The target is a restriction endonuclease type IV Mrr domain-containing protein from Sorangium cellulosum.

Target sequence: MVEESGFDFTPPDVAWFRFEDLPTYRRLSGAGVAEMDFTYWDPDHGRVVLLEVKDYTGRDAPGHLADCLIAKGRDSLVMLQSAWRGGDTAIGAALAGELPERLRVRSRVRLIFVLKADAATRMKPISTMKDRIDWSIRAYAELLGLRCDTLVMDQDKASKCGLPLRVSPPPR

Starting minibinder sequence: SLEDLKKERDELQKKLNEMKAEFAKKRKEMSKEDKEKGTEESMKKVLRETVKYLDAMAKILVKILKLEEEIKKLEN

Predicted structure:
């Protein structure tokens, strides 16, 4: 079980990884590259899921939140596509060698952004943010030659969707 | 008008095609360099330049996609 941004991620029994744990990614820290929190295989739907969780409970979401989420999605898709192209580059070959075997296979992709916030007015902009993220990710996926869609949801919807996430218990 | 929207879409598509061609050339050059060197510097360059080109092209492509959706609505 891995804690991230007020959520507990339960690693599936199938292939999964974090970009931040990859040796090649760690060597390239400081290149201005962002990444999604978790990547895992979804056998029920035959796709790769990239999952990002953000907690701004008790705080206002940053004004640039959509831009940050888009950047994480974009950069993760670039790295994943590089790995799936393999030996076309040294970076692609290195990343491919660090992924679990099932995730080395080019597959359709789903990006999921889970935003934890108070139910009040802070959830009001999710639909607007979702539209911005959807349009940008559609464009990136098309340019990268990837089949990709995007979900943006709050913690309540994430629980209903059966994601491998639980809201972390509050600190004591 | 519908004709104005189609003209704008076609102009943006021409611009996007030019950017795609430029990126393809740059990608080929960077890939060759990184494959030969495989240094931290060459790997960072592949990632940074790919993201840079992707961002520029995606801004144009989003506009095209929105125009195509609007054109479709007006033609029906």
């Amino acid at each position: 079980m891995v804690e991230e941004s007020g959520f507990d991620f339960t690693p599936p029994d199938v292939a999964w990884f974090r970009f931040e744990d990859l040796p090649t990614y760690r060597r390239l820290s400081g290149a201005g590259v962002a990444e999604m929190d978790f990547t895992y295989w979804d056998p029920d739907h035959g796709r790769v899921v990239l999952l990002e969780v953000k907690d701004y409970t008790g705080r206002d979401a940053p004004g640039h939140l959509a831009d940050c989420l888009i950047a994480k999605g974009r950069d993760s898709l670039v790295m994943l596509q590089s790995a799936w192209r393999g030996g076309d580059t040294a970076i692609g070959a290195a990343l491919a060698g660090e992924l679990p075997e099932r995730l080395r296979v080019r597959s359709r992709v789903r990006l999921i952004f889970v935003l934890k916030a108070d139910a009040a007015t802070r959830m009001k902009p999710i639909s607007t943010m979702k539209d911005r993220i959807d349009w940008s990710i559609r464009a990136y996926a098309e340019l990268l030659g990837l089949r990709c869609d995007t979900l943006v949801m709050d913690q309540d919807k994430a629980s209903k969707c059966g994601l491998p996430l639980r809201v972390s218990p509050p600190p004591r | 008008s519908l004709e104005d929207l189609k003209k704008e879409r076609d102009e943006l598509q021409k611009k996007l095609n030019e950017m795609k061609a430029e990126f393809a050339k740059k990608r080929k050059e960077m890939s060759k360099e990184d494959k030969e060197k495989g240094t931290e510097e060459s790997m960072k360059k592949v990632l940074r330049e790919t993201v840079k080109y992707l961002d520029a092209m995606a801004k144009i492509l989003v506009k095209i996609l929105k125009l195509e959706e609007e054109i479709k609505k007006l033609e029906n």

All structures and outcomes here are computed predictions, and none has been confirmed by experiment.

The first design mutates binder Lys44, Arg48 and Leu54 to Trp. On the target, Lys44 lies against Leu28 and Ala31, Arg48 grazes Ala31, and Leu54 sits among Arg74, Tyr140, Leu143 and Leu144. The modelled interface deteriorates, and the starting design remains the parent sequence, the best so far. The variant cannot be placed reliably, perhaps because the added rings are too bulky, though no single mutation can be blamed.

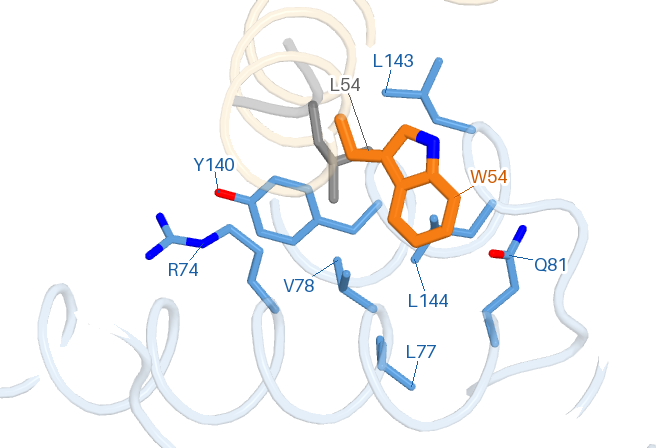
Leu54 to Trp, superposed on the parent pose near target Arg74, Tyr140, Leu143 and Leu144, with the old side chain gray, the new one orange and target residues blue. Dashes in these pictures mark polar contacts in a single prediction; the text follows the consensus of the predictions, so the two can differ.

The next design changes Lys35 to Pro, at a first-helix position that brushes the target loop at Gly87, Asp88 and Ala90. The modelled interface improves greatly, and this becomes the parent sequence. Pro35 itself only skims the loop. Binder Val46 gains contact with target Thr89, while binder Asp34 loses its backbone hydrogen bonds to the loop. Proline may reshape the local backbone, but these contacts do not explain so large a gain.

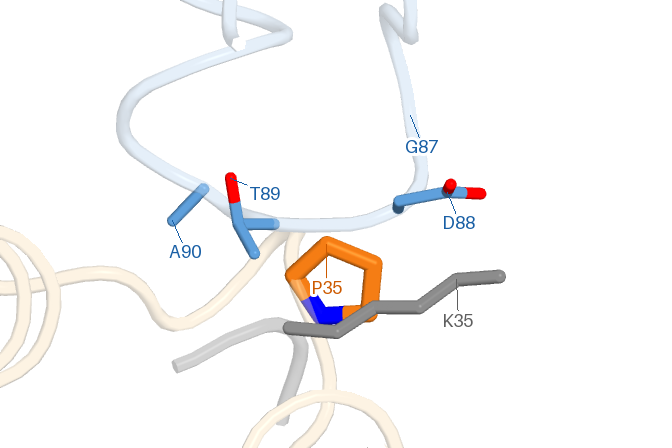
Lys35 to Pro beside target Gly87, Asp88, Thr89 and Ala90.

Glu40 to Lys reverses a charge in the second helix, next to target Arg27. The modelled interface deteriorates sharply, and the mutation is dropped. The binder adopts another pose, with Lys40 against target Leu143. Repulsion from Arg27 plausibly disfavors the original arrangement.

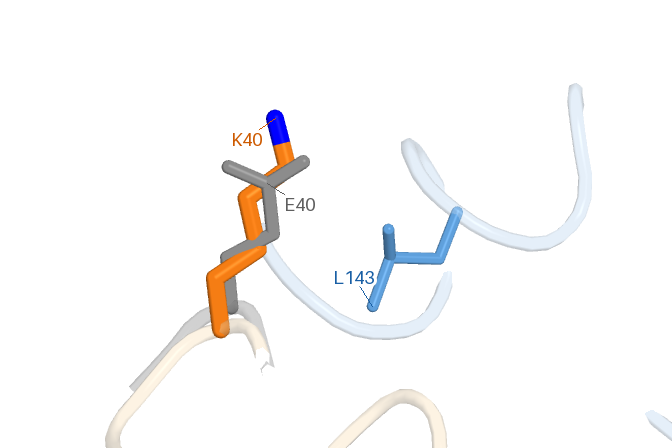
Glu40 to Lys near target Leu143, with the two binders superposed.

Ser31 to Ala, Lys44 to Met and Leu65 to Gln come together. Ser31 grazes target Asp88, Lys44 meets target Leu28 and Ala31, and Leu65 rests on target Trp135 and Arg138. The modelled interface holds steady, so the parent sequence stays. Binder Ala31 has no lasting contact, Met44 touches target Leu28 and Val33, and Gln65 keeps Trp135 while hydrogen bonding to target Glu142. These positions seem tolerant, although opposing effects could cancel.

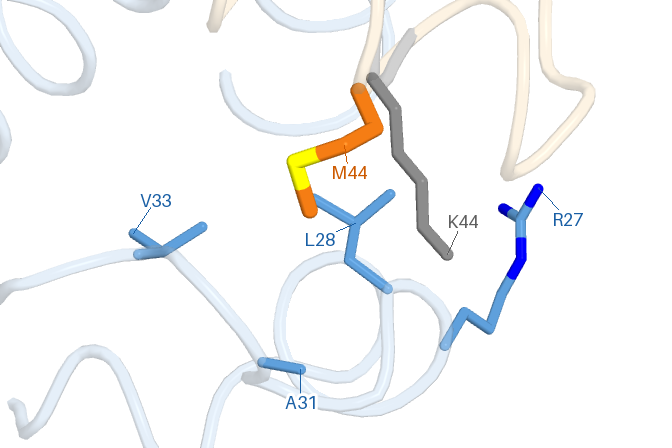
Lys44 to Met near target Arg27, Leu28, Ala31 and Val33.

Another design pairs Val51 to Ala with Lys66 to Arg, where the old residues touch target Arg74 and Trp135, respectively. Here the modelled interface deteriorates, and neither mutation is kept. Both contacts persist, and Arg66 even adds a salt bridge to target Asp131. Reduced nonpolar bulk at 51 may be the cost, but it is not tested alone.

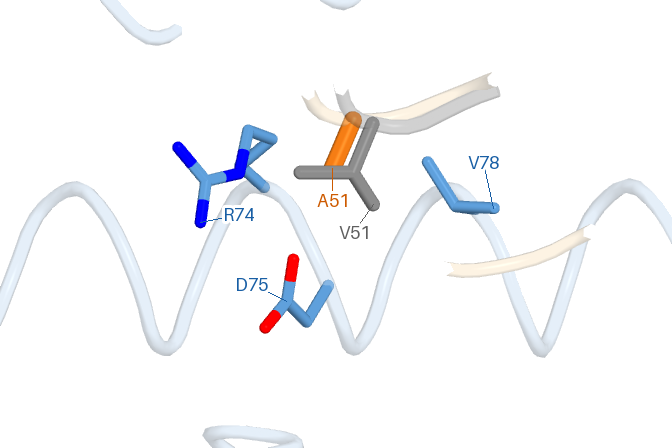
Val51 to Ala near target Arg74, Asp75 and Val78.

Met43 to Lys replaces a side chain lying against target Ala90 and Ile91. The modelled interface deteriorates, leaving the parent sequence in place. The pose changes, taking Lys43 to target Ser136, Ala139 and Tyr140. The original nonpolar patch probably accommodates a charge poorly.

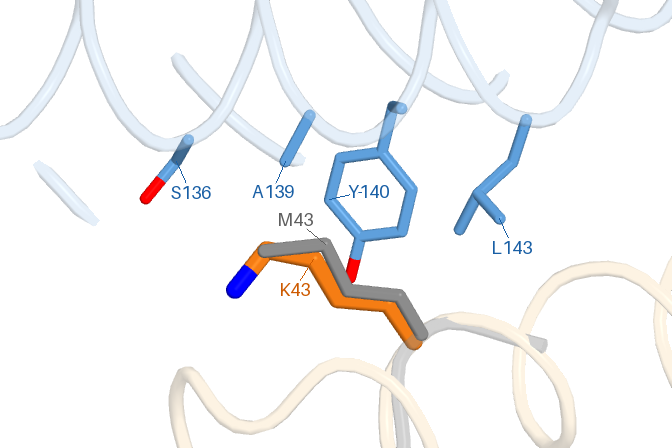
Met43 to Lys near target Ser136, Ala139 and Tyr140, with the two binders superposed.

Leu47, which contacts target Val33 and Ile91, is next mutated to Asn. A large deterioration of the modelled interface follows, and the design is set aside. No dependable pose emerges. Asparagine is close to leucine in size, so the likely problem is burying an amide among side chains that cannot hydrogen bond to it.

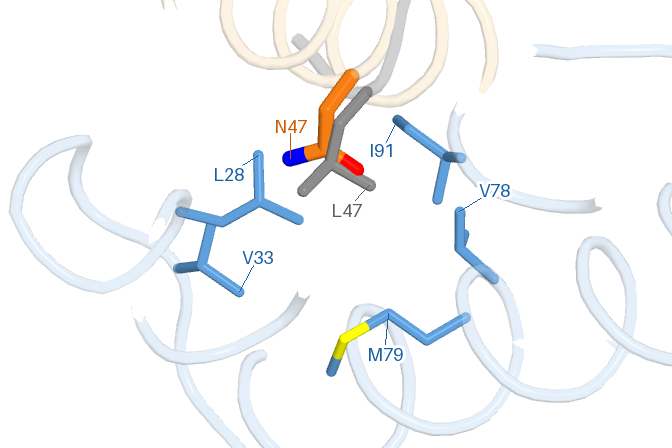
Leu47 to Asn near target Leu28, Val33, Val78, Met79 and Ile91.

Ser31 to Asp is combined with Val46 to Phe. Ser31 lightly touches target Asp88, while Val46 meets target Thr89 and Ile91. The modelled interface improves, and both mutations enter the parent sequence. Asp31 finds no steady partner, whereas Phe46 retains valine's partners. Fuller coverage of the loop by the ring is a reasonable explanation, though the pair is not separated.

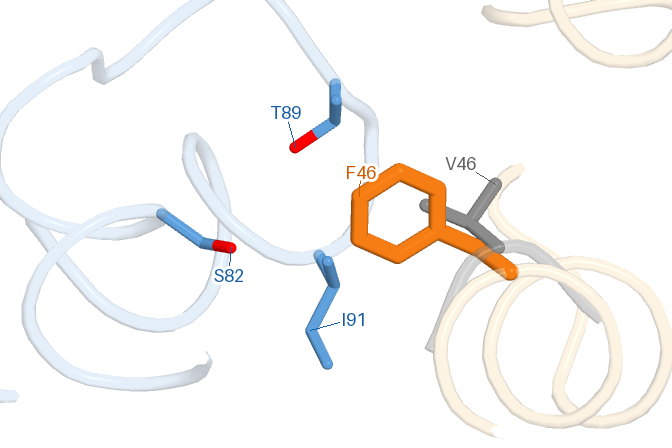
Val46 to Phe near target Ser82, Thr89 and Ile91.

The following design makes Arg27 to Ala and Leu47 to Phe. Binder Arg27 lies near the like-charged target Arg85, and Leu47 touches target Ile91. There is little change in the modelled interface, and neither is adopted. Ala27 has no steady contact, while Phe47 reaches target Val33, Asp75 and Val78. Position 47 appears to accept a larger hydrophobic residue, at least alongside Ala27.

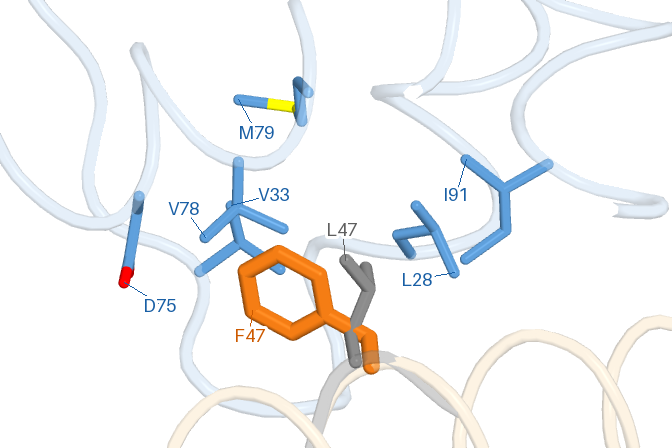
Leu47 to Phe among target Val33, Asp75, Val78 and Ile91.

Asp55 to Tyr comes with Leu65 to Trp. Asp55 forms a salt bridge with target Arg74 and a hydrogen bond with target Tyr140, and Leu65 lies on target Trp135. The modelled interface is about the same, and the parent sequence stands. Tyr55 only brushes its neighbors, while Trp65 spreads across target Trp135, Arg138, Ala139 and Glu142. Added packing may offset the lost polar bonds.

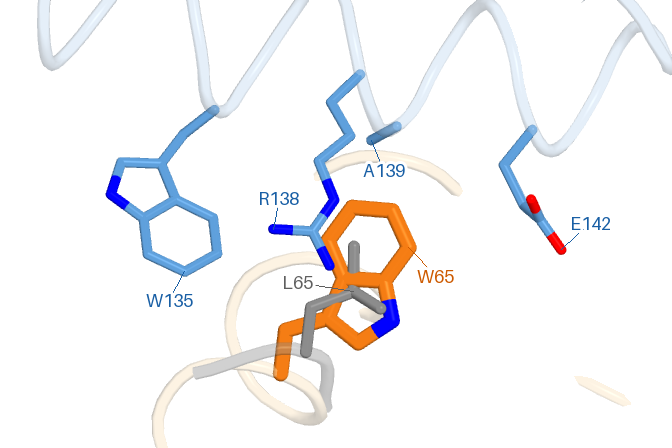
Leu65 to Trp beside target Trp135, Arg138, Ala139 and Glu142.

Asp55 to Asn, made alone, removes the charge facing target Arg74 and Tyr140. This leaves the modelled interface essentially unchanged and is not retained. Asn55 hydrogen bonds to both residues, suggesting that a neutral amide can stand in for the salt bridge.

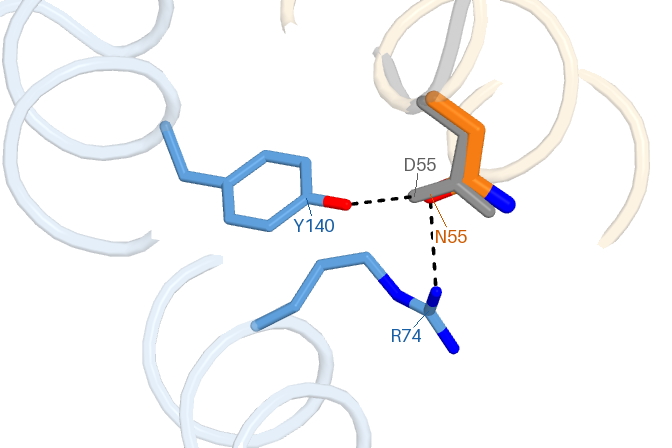
Asp55 to Asn beside target Arg74 and Tyr140.

Lys44 to Arg preserves the charge beside target Leu28 and Ala31. The modelled interface neither improves nor deteriorates appreciably, so lysine stays. Arg44 keeps those contacts and hydrogen bonds to the backbone of target Arg27. That bond may add little because water competes for it.

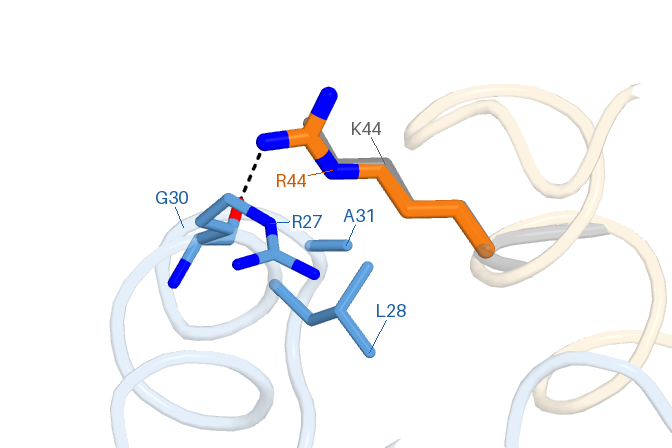
Lys44 to Arg near target Arg27, Leu28, Gly30 and Ala31.

Asn17 to Asp alters a first-helix residue with no steady target contact. The modelled interface stays level, and the parent sequence is retained. Asp17 is equally remote, which presumably explains the indifference.

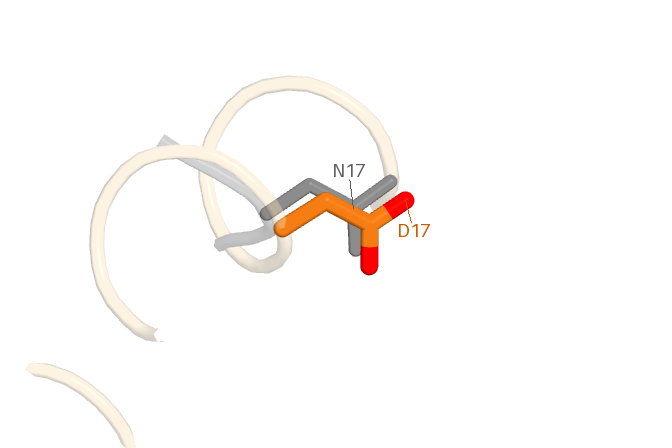
Asn17 to Asp, with no target residue close enough to draw.

A further design combines Pro35 to Lys, Glu40 to Leu and Asp55 to Asn. Pro35 now has no steady contact, Glu40 touches target Arg27, and Asp55 bonds to target Arg74 and Tyr140. The modelled interface improves, making this the parent sequence. Lys35 meets target Asp88, Leu40 covers target Arg27 and Leu28, and Asn55 hydrogen bonds to Arg74 and Tyr140. Elsewhere, binder Asp31 gains a salt bridge to target Arg85 and contact with Thr89, and binder Arg27 hydrogen bonds to target Gln81. Since Asn55 alone was neutral, added packing at 40 and a better seated first helix are plausible contributors. The earlier benefit of proline may depend on its sequence context.

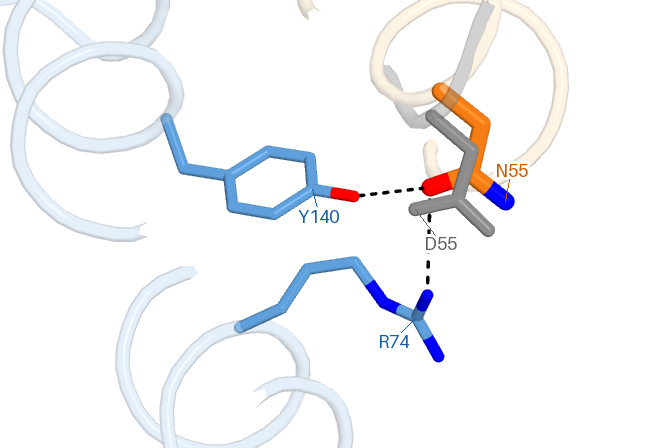
Asp55 to Asn, in the combined design, beside target Arg74 and Tyr140.

Asp31 to Gly and Glu69 to Arg follow. Asp31 engages target Arg85 and Thr89, while Glu69 rests against target Trp135. The modelled interface shows no clear change, and neither mutation is carried forward. Gly31 just skims the target loop, binder Asp34 loses Thr89, and Arg69 still touches Trp135. The salt bridge at 31 therefore seems dispensable, unless Arg69 compensates.

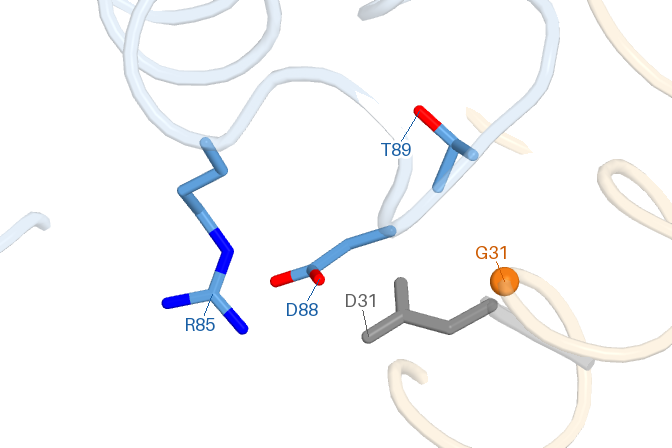
Asp31 to Gly near target Arg85, Asp88 and Thr89.

The next mutations are Asp31 to Lys, Phe46 to Ile and Leu54 to Met. On the target, Asp31 pairs with Arg85, Phe46 covers Thr89 and Ile91, and Leu54 contacts Tyr140, Leu143 and Leu144. The modelled interface deteriorates severely, and all are discarded. In a different pose, Lys31 meets target Asp67, Ile46 meets Arg74, and Met54 meets Val33, Met79 and Ile91. Repulsion from Arg85 and altered hydrophobic shapes could each contribute.

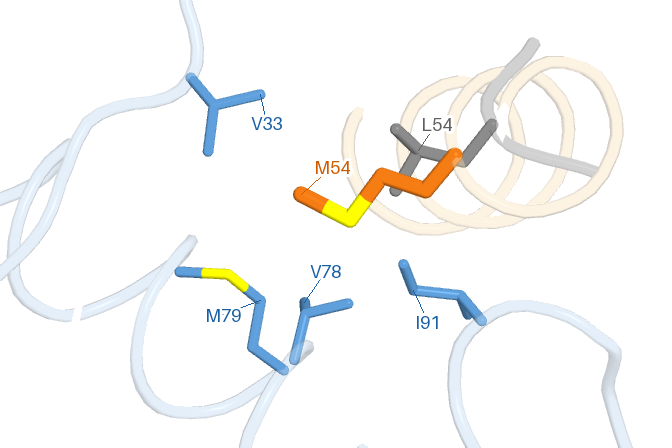
Leu54 to Met near target Val33, Met79 and Ile91, with the two binders superposed.

Met43 to Leu and Leu54 to Ile are conservative mutations, facing target Ala90 and Ile91 and target Tyr140, Leu143 and Leu144, respectively. The modelled interface deteriorates, so the parent sequence stays. Leu43 keeps its partners, but Ile54 trades target Leu143 for Arg74. Binder Asp31 loses its salt bridge, and binder Asp34 loosens its hold on the loop. Side-chain shape apparently matters at one or both positions.

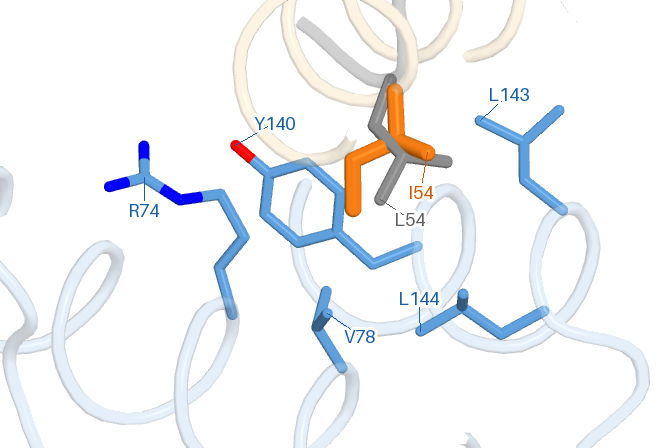
Leu54 to Ile near target Arg74, Tyr140, Leu143 and Leu144.

Leu47 to Tyr and Leu54 to Tyr are then made together. Leu47 faces target Val33 and Ile91, and Leu54 faces target Tyr140, Leu143 and Leu144. The modelled interface deteriorates greatly, and the design is rejected. Tyr47 hydrogen bonds to target Asp75 but leaves Ile91, and Tyr54 adds target Val78. Binder Arg27, Asp34 and Leu40 all lose contacts. Because Phe47 was tolerated, the hydroxyl at 47 or the bulk at 54 may be displacing the binder.

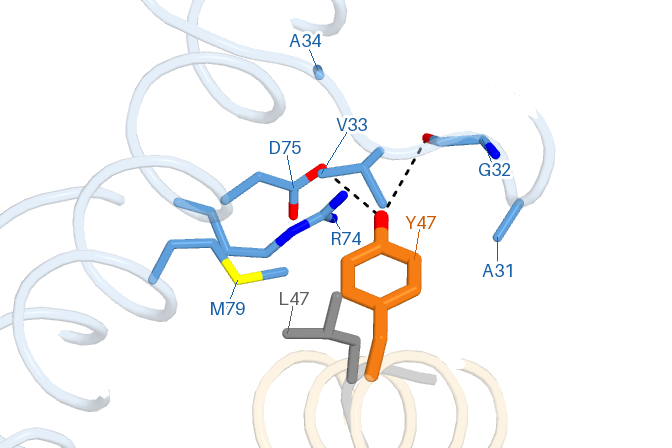
Leu47 to Tyr near target Val33, Arg74, Asp75 and Met79.

The best design overall carries Ser31 to Asp, Glu40 to Leu, Val46 to Phe and Asp55 to Asn, with Lys35 restored. Its interface is confidently predicted and greatly improved over the start.

Final sequence: SLEDLKKERDELQKKLNEMKAEFAKKRKEMDKEDKEKGTLESMKKFLRETVKYLNAMAKILVKILKLEEEIKKLEN

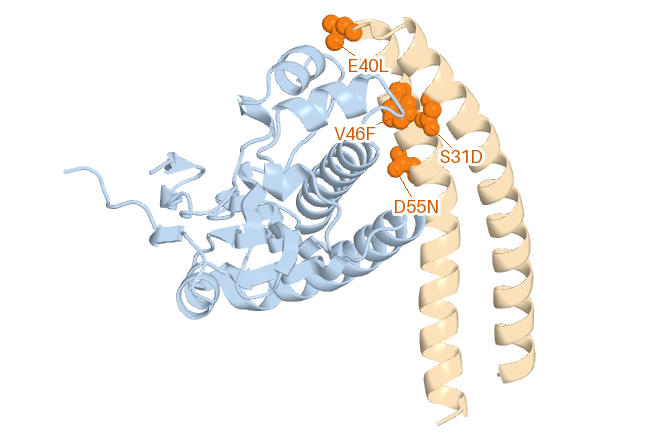
The final complex, with the target pale blue, the binder pale orange and side chains that differ from the start as orange spheres.

For this target, the predictions favor a hydrophobic face on the binder's second helix. Met43, Phe46 and Leu47 gather around target Ile91, while Val51 meets target Arg74 and Leu54 fits against Tyr140, Leu143 and Leu144. Every design that replaces Leu54 fares worse, although each also carries other mutations. Farther along, binder Leu61, Val62 and Leu65 cover the target helix running from Trp135 to Leu143.

Around this core, the predictions favor leucine at binder position 40 and accept Asp or Asn at 55 to bond with target Arg74 and Tyr140. Binder Asp31 and Asp34 suit target Arg85 and the nearby loop backbone, while positions 44, 65 and 69 appear more forgiving. The models disfavor lysine at 40 or 43, asparagine at 47, and several large aromatics introduced together into the core. An extra hydrogen bond or salt bridge does not by itself ensure a better predicted interface.